The target is an EthD domain-containing protein from Aspergillus.

Target sequence: MKVNLTLKRAPSADDIAFLYESLKAIHPDVKETFREGLSISFAAPTTDVQEFGDLFRSWLDSPDSIMEGYAMVSDI

Starting binder sequence: SLEELERELRRLAERYGESFERLVERVLRQLREEEGEGKRREVLIFYRYRDEKGERELPFPFEYYSSPQ

Predicted structure:
């Protein structure tokens, strides 16, 4: 599974820490694969795709989150 | 096909701006790197756009097949 995020603004150190902690709670092997400007990407084994989707959807729906959108690329 | 998906996503990016375009560029790069692996892919895009005219949501599940080698 690969995940791409687009952000409203540059993330703070606290935003990054929260993001990683949340991702690692779902899957400990998640790895950052790209970060440039307002784009961040991750890769993880595809065992808990639904949990990642639920997490990202809740962030997208939150008015206080820095997330503006996300895309997941997964095997089916 | 990847070409059809790229045309659709780039057409949408013209409407929805830089944030959506950044997502599209990452997705397309990832799909092109894996072209020819013979795997089925699902691309799921969720994007919420806000401007002075209102809020728009773009929740698209896309399916893509790479060609076998």
């Amino acid at each position: 599974m690969k995940v791409n995020l687009t952000l409203k603004r540059a993330p703070s150190a606290d935003d990054i820490a929260f993001l990683y902690e949340s991702l690692k709670a779902i899957h400990p092997d998640v790895k950052e694969t790209f970060r440039e400007g307002l784009s961040i990407s991750f890769a993880a084994p595809t065992t808990d795709v639904q949990e990642f989707g639920d997490l990202f959807r809740s962030w997208l729906d939150s008015p206080d989150s820095i997330m503006e959108g996300y895309a997941m690329v997964s095997d089916i | 096909s990847l070409e059809e998906l790229e045309r659709e996503l780039r057409r949408l990016a013209e409407r929805y701006g830089e944030s959506f375009e950044r997502l599209v560029e990452r997705v397309l790069r990832q799909l092109r790197e894996e072209e020819g692996e013979g795997k089925r892919r699902e691309v799921l895009i969720f994007y919420r756009y806000r401007d002075e005219k209102g809020e728009r949501e773009l929740p698209f599940p896309f399916e893509y097949y790479s060609s076998p080698q």

The structures and binding effects described here, however plausible, are computed predictions and have not been measured.

Problem: The starting binder, the first parent, has Leu44 changed to Trp, Tyr47 to Phe and Glu57 to Pro. Leu44 touches target Met72 through both backbone and side chain, Tyr47 rests on target Glu68, and Glu57 forms a salt bridge with target Arg57 near target Asp61. What is the expected effect on binding?

Solution: Predicted binding is comparable, and the parent stays. Trp44 keeps only the backbone hydrogen bond, Phe47 adds contact with target Thr6, and Pro57 has no lasting partner. Losing the salt bridge may be offset by less repulsion from Asp61.

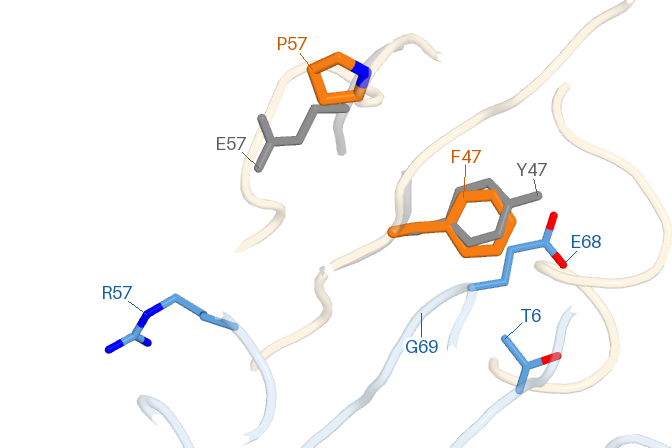
Tyr47 to Phe and Glu57 to Pro, with old side chains gray, new ones orange, and target Thr6, Arg57, Glu68 and Gly69 blue. These views use one predicted model apiece and draw its polar contacts as dashes; the text follows the consensus of the predictions, so the two can differ.

Problem: Binder Arg22 hydrogen-bonds to target Thr6 and lies against target Leu38, while binder Arg40 pairs its backbone with target Ile76. Would changing Arg22 to Trp and Arg40 to Pro be expected to raise or lower binding?

Solution: Lower it, most likely, and the variant cannot be placed reliably on the target. Tryptophan may fit poorly, or proline, which lacks a backbone NH, may disturb strand pairing.

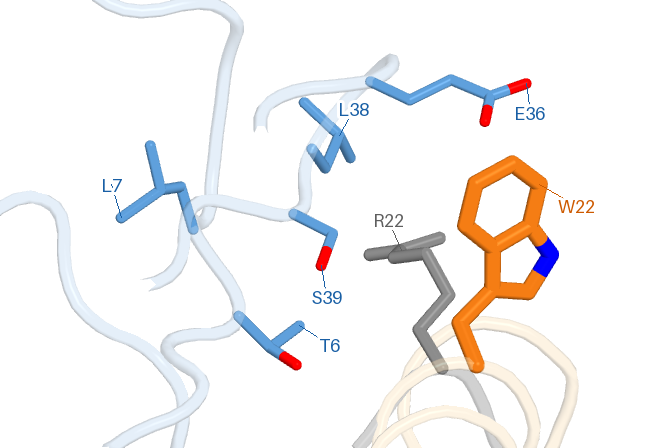
Arg22 to Trp, near target Thr6, Leu7 and Leu38.

Problem: The next variant changes Arg41 to Lys, Val43 to Met and Phe46 to Tyr. Arg41 touches target Ser74, Val43 target Val73, and Phe46 target Arg57 and Tyr70. Is it expected to bind less well than the parent?

Solution: No, comparable binding is expected, and the parent stays. Lys41 meets Val73 and forms a salt bridge with target Asp75, Met43 remains on Val73, and Tyr46 adds a hydrogen bond to Arg57 and contact with target Leu60. The binder's helix loses some contacts, perhaps cancelling these gains.

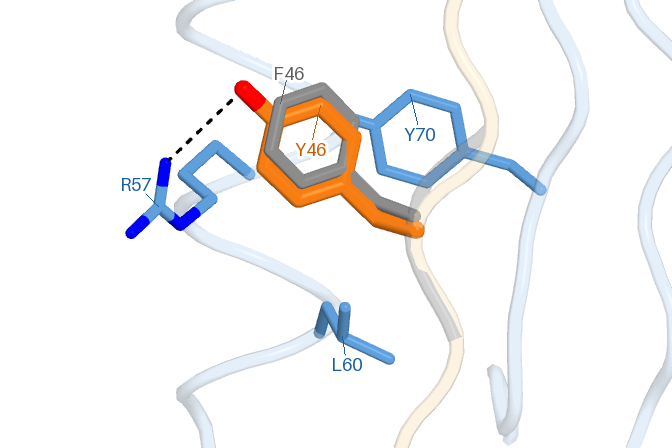
Phe46 to Tyr, beside target Arg57, Leu60 and Tyr70.

Problem: Binder Glu42 pairs its backbone with target Ser74 and leans on target Ile76, Ile45 touches target Ala71, and Glu52 sits in a binder loop without a regular target partner. What outcome is expected from Glu42 to Tyr, Ile45 to Val and Glu52 to Pro?

Solution: Binding is predicted to be greatly impaired, with no dependable model of the complex. The changes in the contacting strand are natural suspects, although proline could also distort the loop.

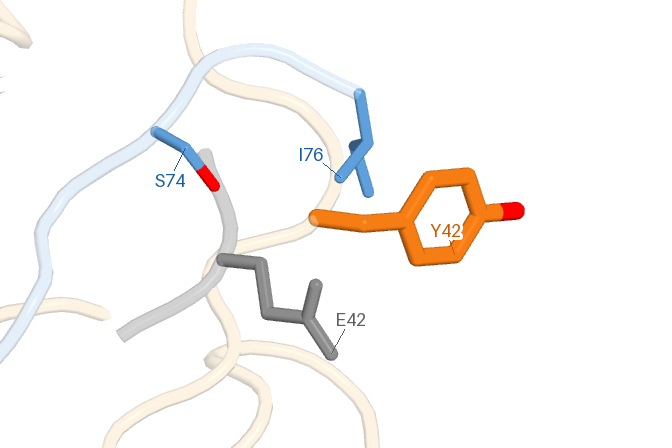
Glu42 to Tyr, overlaid on the parent's pose, with target Ser74 and Ile76.

Problem: In the binder's first strand, Arg41 touches target Ser74 and Tyr47 touches target Glu68. Would Arg41 to Ile with Tyr47 to Phe be expected to raise or lower binding?

Solution: Raise it, most likely, and this variant becomes the parent. Ile41 only grazes target residues Val73 to Ile76, while Phe47 contacts target Thr6 as well as Glu68. Binder Glu33 gains a salt bridge with target Lys2, and binder Glu63 reaches Ile76. Isoleucine's preference for strands may help, especially as Phe47 also appears in an earlier neutral variant, but neither change is tested alone.

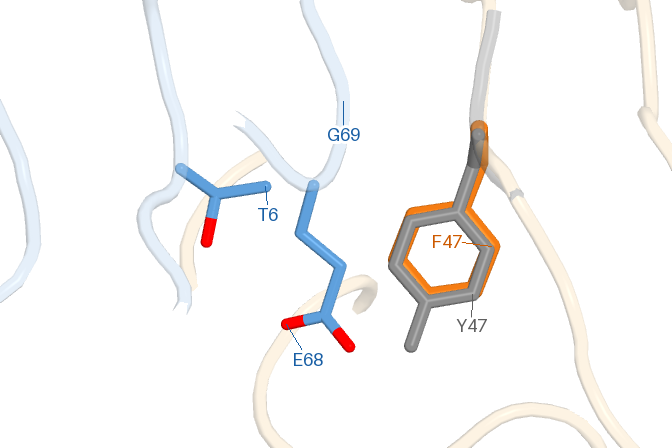
Tyr47 to Phe, with target Thr6, Glu68 and Gly69.

Problem: Gln30, in the binder's second helix, lies against target Lys2 and hydrogen-bonds to target Asn4. Is weaker binding expected from Gln30 to Asn?

Solution: No, better binding is predicted, and the change is carried forward. Asn30 keeps those interactions and also touches target Val73. The shorter amide seems to fit more snugly between the helix and the target's sheet.

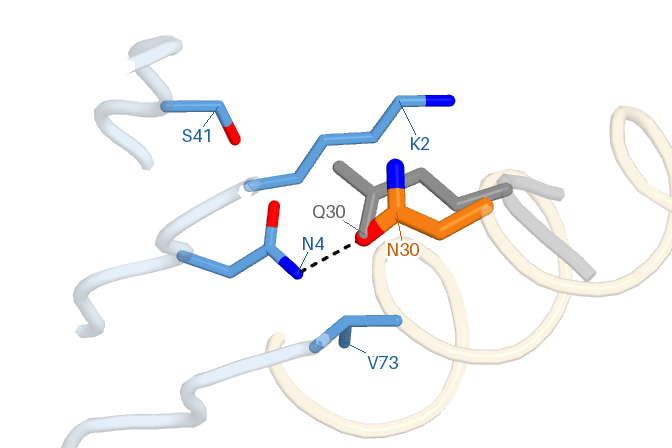
Gln30 to Asn, among target Lys2, Asn4, Ser41 and Val73.

Problem: Binder Glu42 still bonds to the backbone of target Ser74 and rests on target Ile76. How is Glu42 to Val expected to compare with the parent?

Solution: Binding is predicted to be impaired. Val42 keeps the same contacts, and although packing is gained elsewhere, binder Glu63 leaves Ile76. Glutamate's length or charge may matter, but the local contacts do not explain the decline.

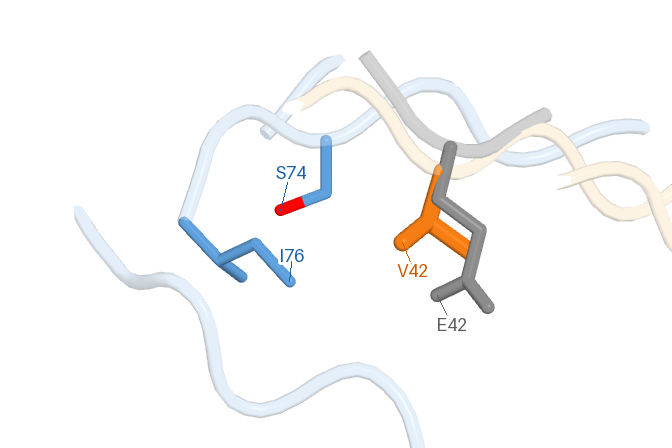
Glu42 to Val, beside target Ser74 and Ile76.

Problem: Binder Leu23 nestles among target Asn4, Thr6, Gly69, Tyr70 and Ala71, while binder Ile45 just brushes Tyr70 and Ala71. Would Leu23 to Asn with Ile45 to Val be expected to raise or lower binding?

Solution: Lower it sharply, most likely, and no credible bound arrangement emerges. A polar amide probably cannot replace leucine's hydrophobic packing across the sheet, though Val45, present in an earlier steep decline, may share the blame.

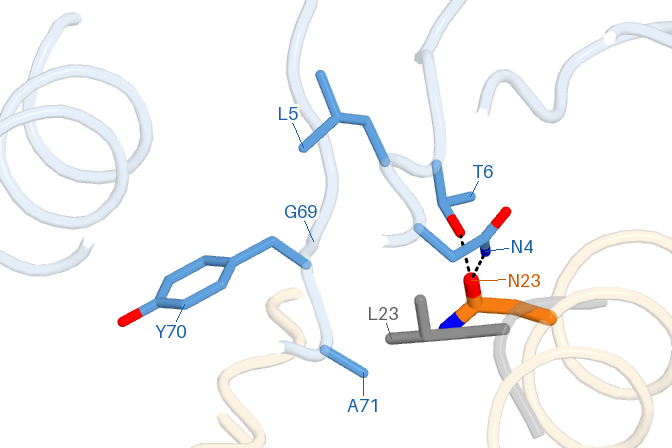
Leu23 to Asn, facing target Asn4, Thr6, Tyr70 and Ala71.

Problem: Binder Phe46 lies against target Arg57 and Tyr70 and pairs with the latter's backbone. Is the variant with Phe46 to Tyr alone expected to bind less well than the parent?

Solution: No, comparable binding is predicted, so Phe46 stays. Tyr46 makes the same contacts, suggesting that its hydroxyl is tolerated but adds little.

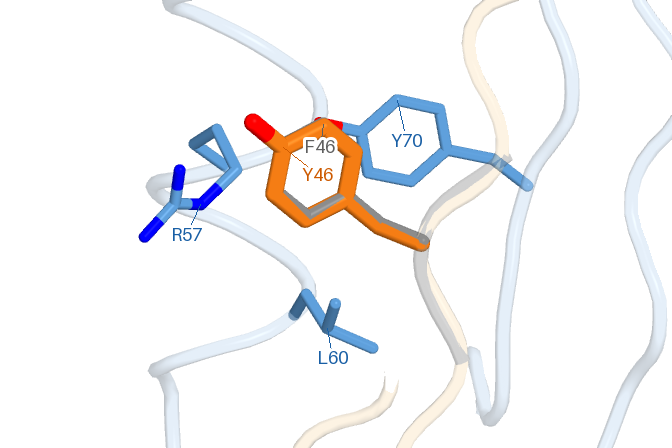
Phe46 to Tyr, with target Arg57, Leu60 and Tyr70.

Problem: Binder Val27 touches target Val73, and binder Glu42 contacts target Ser74 and Ile76. What is the expected outcome of Val27 to Ile with Glu42 to Asp?

Solution: Predicted binding is far weaker, and the binder's placement becomes uncertain. Isoleucine may crowd the helix against the target, and aspartate is shorter than glutamate and less suited to strands. Their effects cannot be separated here.

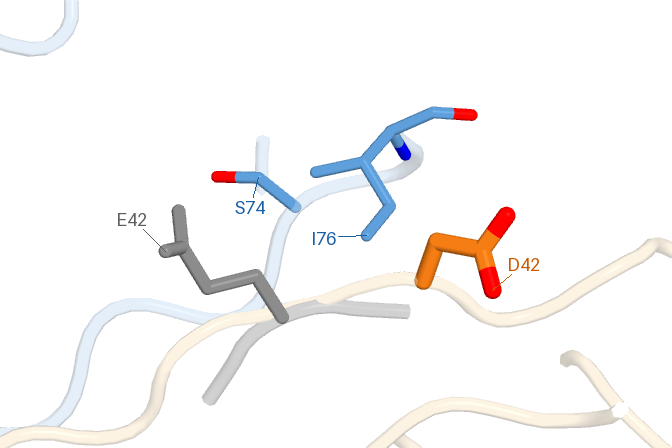
Glu42 to Asp, overlaid on the parent's pose, with target Ser74 and Ile76.

Problem: Binder Asn30 touches target Lys2 and Val73 and hydrogen-bonds to target Asn4. Would Asn30 to Tyr be expected to raise or lower binding?

Solution: Lower it, most likely. Tyr30 keeps the packing but loses the hydrogen bond. Binder Ser19 also loses a hydrogen bond to target Thr6, and binder Val27 leaves Val73, so the bulky ring may be displacing the helix.

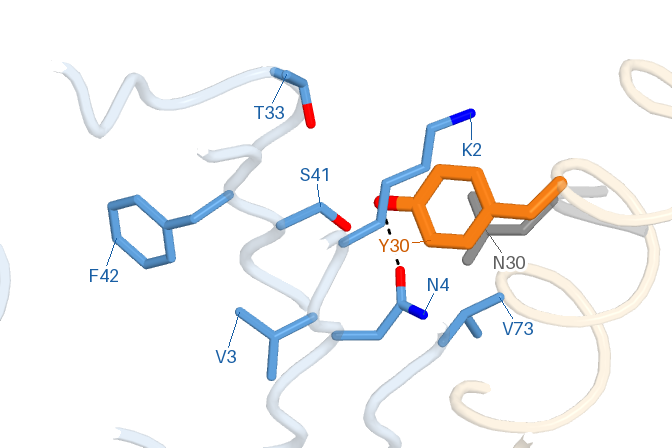
Asn30 to Tyr, near target Lys2, Asn4 and Val73.

Problem: Binder Leu44 pairs its backbone with target Met72 and also lies against that residue. Is weaker binding expected from Leu44 to Tyr?

Solution: Yes, weaker binding is predicted. Tyr44 retains these contacts and even reaches target Val49, while binder Glu63 loses target Ile76. The contacts offer no clear cause, and show that extra packing need not improve a prediction.

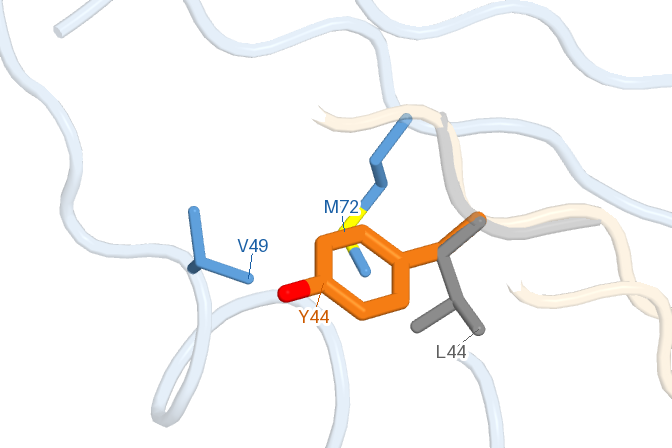
Leu44 to Tyr, with target Val49 and Met72.

Problem: Leu31, in the binder's second helix, makes only glancing contact with target Val73. What outcome is expected from Leu31 to Glu?

Solution: Binding is predicted to be severely impaired, and the complex cannot be modelled with confidence. The change probably puts a charge in a hydrophobic spot, which could upset the binder's own core or the interface beside it.

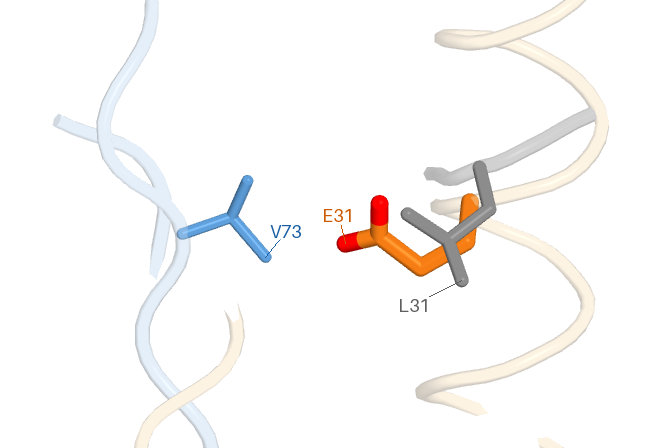
Leu31 to Glu, near target Val73.

Problem: This variant changes Leu44 to Asn, Phe46 to Met and Phe60 to Tyr. Leu44 contacts target Met72, Phe46 contacts target Arg57 and Tyr70, and binder Phe60 has no persistent target contact. Is binding expected to rise or fall?

Solution: It most likely rises, and the variant becomes the parent. Asn44 keeps only the backbone bond to Met72. Met46 holds on to Tyr70 and trades Arg57 for target Leu60, binder Ile45 settles onto target Ala71, and binder Tyr60 remains without a target partner. Flexible methionine may suit this hydrophobic patch, but no single change can be credited.

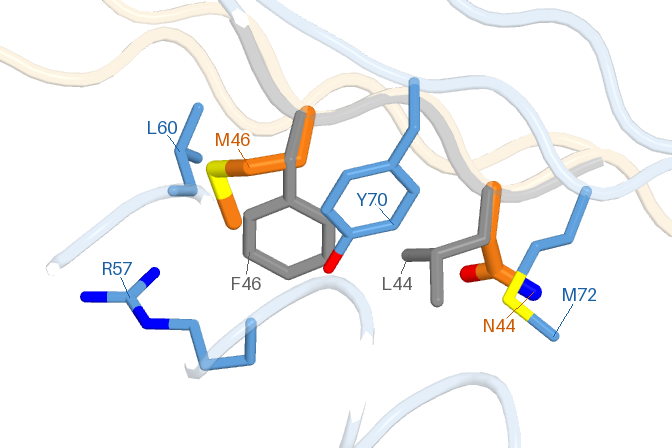
Phe46 to Met and Leu44 to Asn, with target Arg57, Leu60, Tyr70 and Met72.

Problem: Binder Arg26 lies on target Asn4 and Phe34, Val27 skims target Asn4, Ala71 and Val73, and Phe47 touches target Thr6 and Glu68. Is the variant with Arg26 to Leu, Val27 to Ser and Phe47 to Tyr expected to bind less well than the parent?

Solution: Yes, weaker binding is expected. Leu26 keeps arginine's partners and Ser27 hydrogen-bonds to Asn4, but Tyr47 loses Thr6. Binder Ser19 also loses its backbone bond to Thr6, and binder Leu23 leaves Ala71. The changes together may loosen the helix's seating more than the new bond can repay.

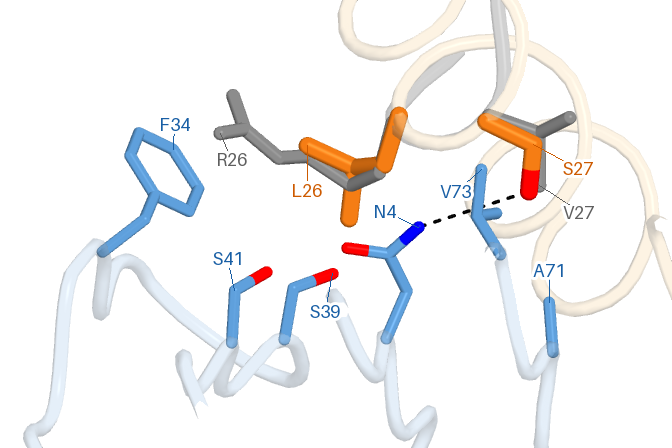
Arg26 to Leu and Val27 to Ser, near target Asn4, Phe34, Ala71 and Val73.

Problem: Binder Asn30 hydrogen-bonds to target Asn4, while binder Glu42 and Asn44 pair with the backbones of target Ser74 and Met72. What is expected from Asn30 to Met, Glu42 to Pro and Asn44 to Gly?

Solution: Predicted binding is much impaired, with no trustworthy bound structure. Methionine lacks the amide, proline cannot donate a backbone hydrogen bond, and glycine makes a strand more flexible, so any of them could contribute.

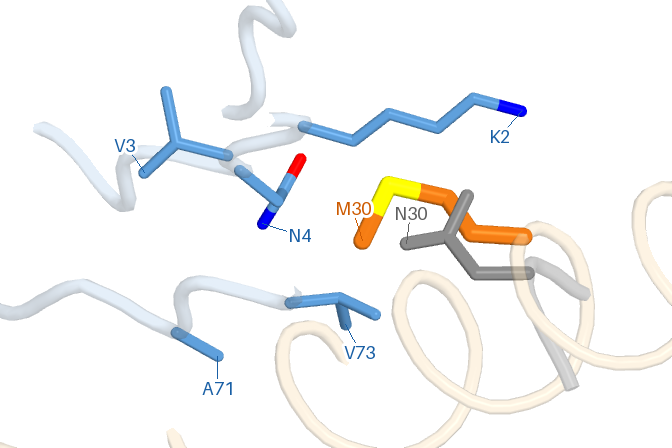
Asn30 to Met, among target Lys2, Asn4, Ala71 and Val73.

Problem: Binder Asn44 meets target Met72 only through backbone pairing. Would Asn44 to Arg be expected to raise or lower binding?

Solution: Lower it greatly, most likely. Arg44 keeps the pairing and adds packing against Met72, yet binder Ser19 loses its hydrogen bonds to target Thr6 and binder Arg22 leaves target Leu38. The long, charged side chain may shift the whole binder, though the local contacts do not account for so large a drop.

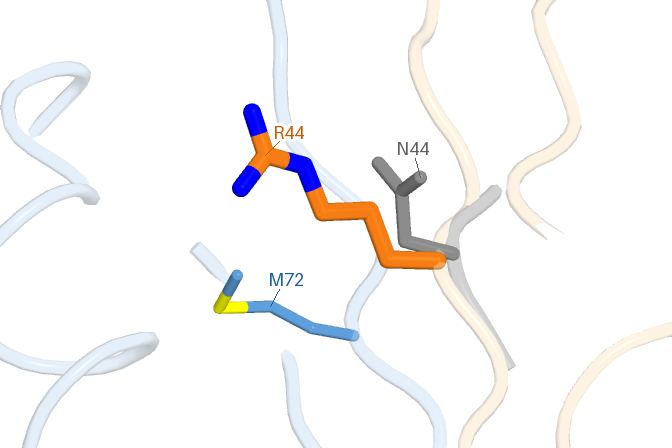
Asn44 to Arg, beside target Met72.

Problem: Binder Asn30 still contacts target Lys2, Asn4 and Val73. Is weaker binding expected from Asn30 to Gly?

Solution: Yes, weaker binding is predicted. Gly30 makes no lasting contact, and binder Glu33 loses its salt bridge with Lys2. Removing the amide probably costs an anchor, and glycine may also destabilize the helix.

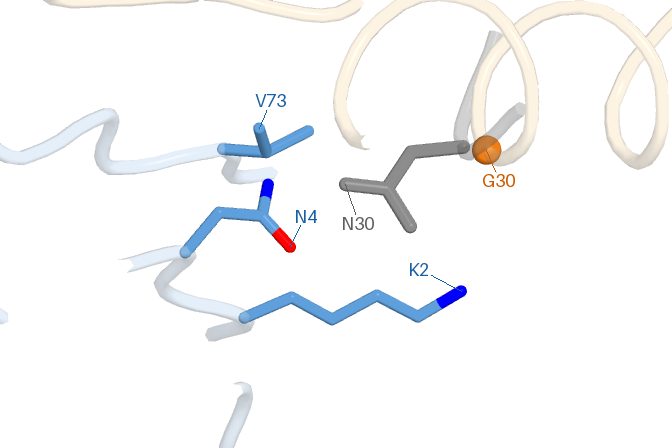
Asn30 to Gly, with target Lys2, Asn4 and Val73.

Problem: Binder Met46 rests on target Leu60 and Tyr70 and pairs with the latter's backbone. What is the expected outcome of Met46 to Gly?

Solution: Binding is expected to be impaired. Gly46 retains only the backbone bond, and the salt bridges from binder Arg48 to target Asp61 and from binder Glu57 to target Arg57 disappear. A sizeable side chain here appears both to cover the patch and to help position its charged neighbors.

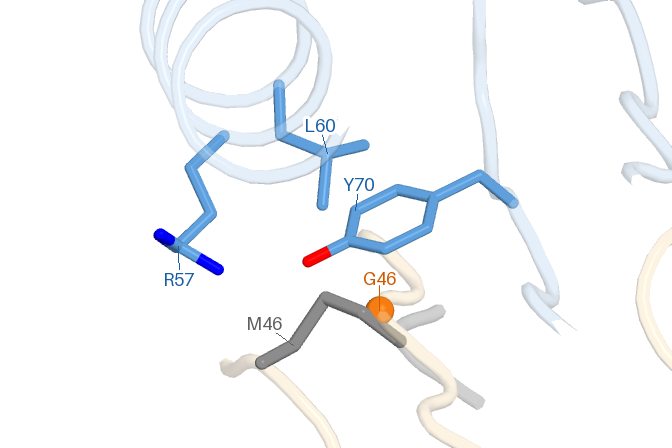
Met46 to Gly, with target Arg57, Leu60 and Tyr70.

The best design is the last parent, which carries Gln30 to Asn, Arg41 to Ile, Leu44 to Asn, Phe46 to Met, Tyr47 to Phe and Phe60 to Tyr. It is predicted to bind far better than the starting binder, and its interface is modelled with confidence.

Final binder sequence: SLEELERELRRLAERYGESFERLVERVLRNLREEEGEGKRIEVNIMFRYRDEKGERELPYPFEYYSSPQ

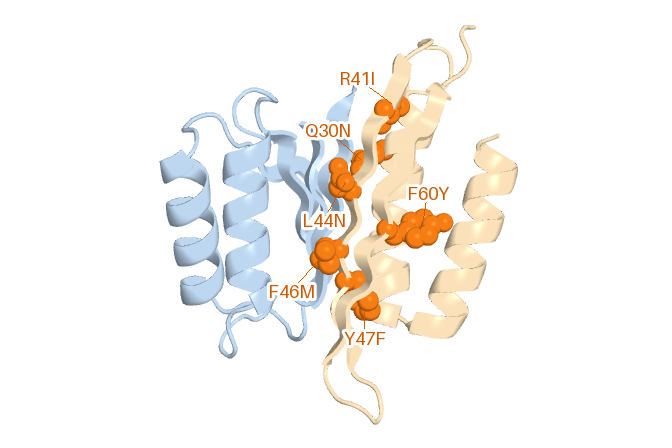
The whole final complex, with the target pale blue, the binder pale orange and the side chains that differ from the start as orange spheres.

The predictions favor a binder that extends the target's sheet with a strand and lays a helix across it. Binder positions 40, 42, 44, 46 and 48 pair their backbones with target Ile76, Ser74, Met72, Tyr70 and Glu68. Along this strand, glutamate is preferred at 42, although only valine is tested against it alone. Position 46 needs a substantial, largely hydrophobic side chain, and position 44 accepts a small asparagine, while tyrosine and arginine there lower predicted binding. Hydrophobic binder residues Val43, Ile45 and Phe47 cover target Val73, Ala71 and Thr6, and salt bridges to target Asp75, Asp61 and Arg57 flank the strand.

On the helix, the favored design has Ser19 hydrogen-bonding to target Thr6 and Glu68, Leu23 seated on the sheet, and Glu33 paired with target Lys2. The clearest preference is for asparagine at binder position 30, whose short amide bonds to target Asn4 while touching target Val73. The predictions argue against a negative charge at binder position 31, a bulky ring at 30, and glycine at 30 or 46. Proline in the pairing strand and a polar residue at 23 also look unfavorable, though that evidence comes only from combined changes.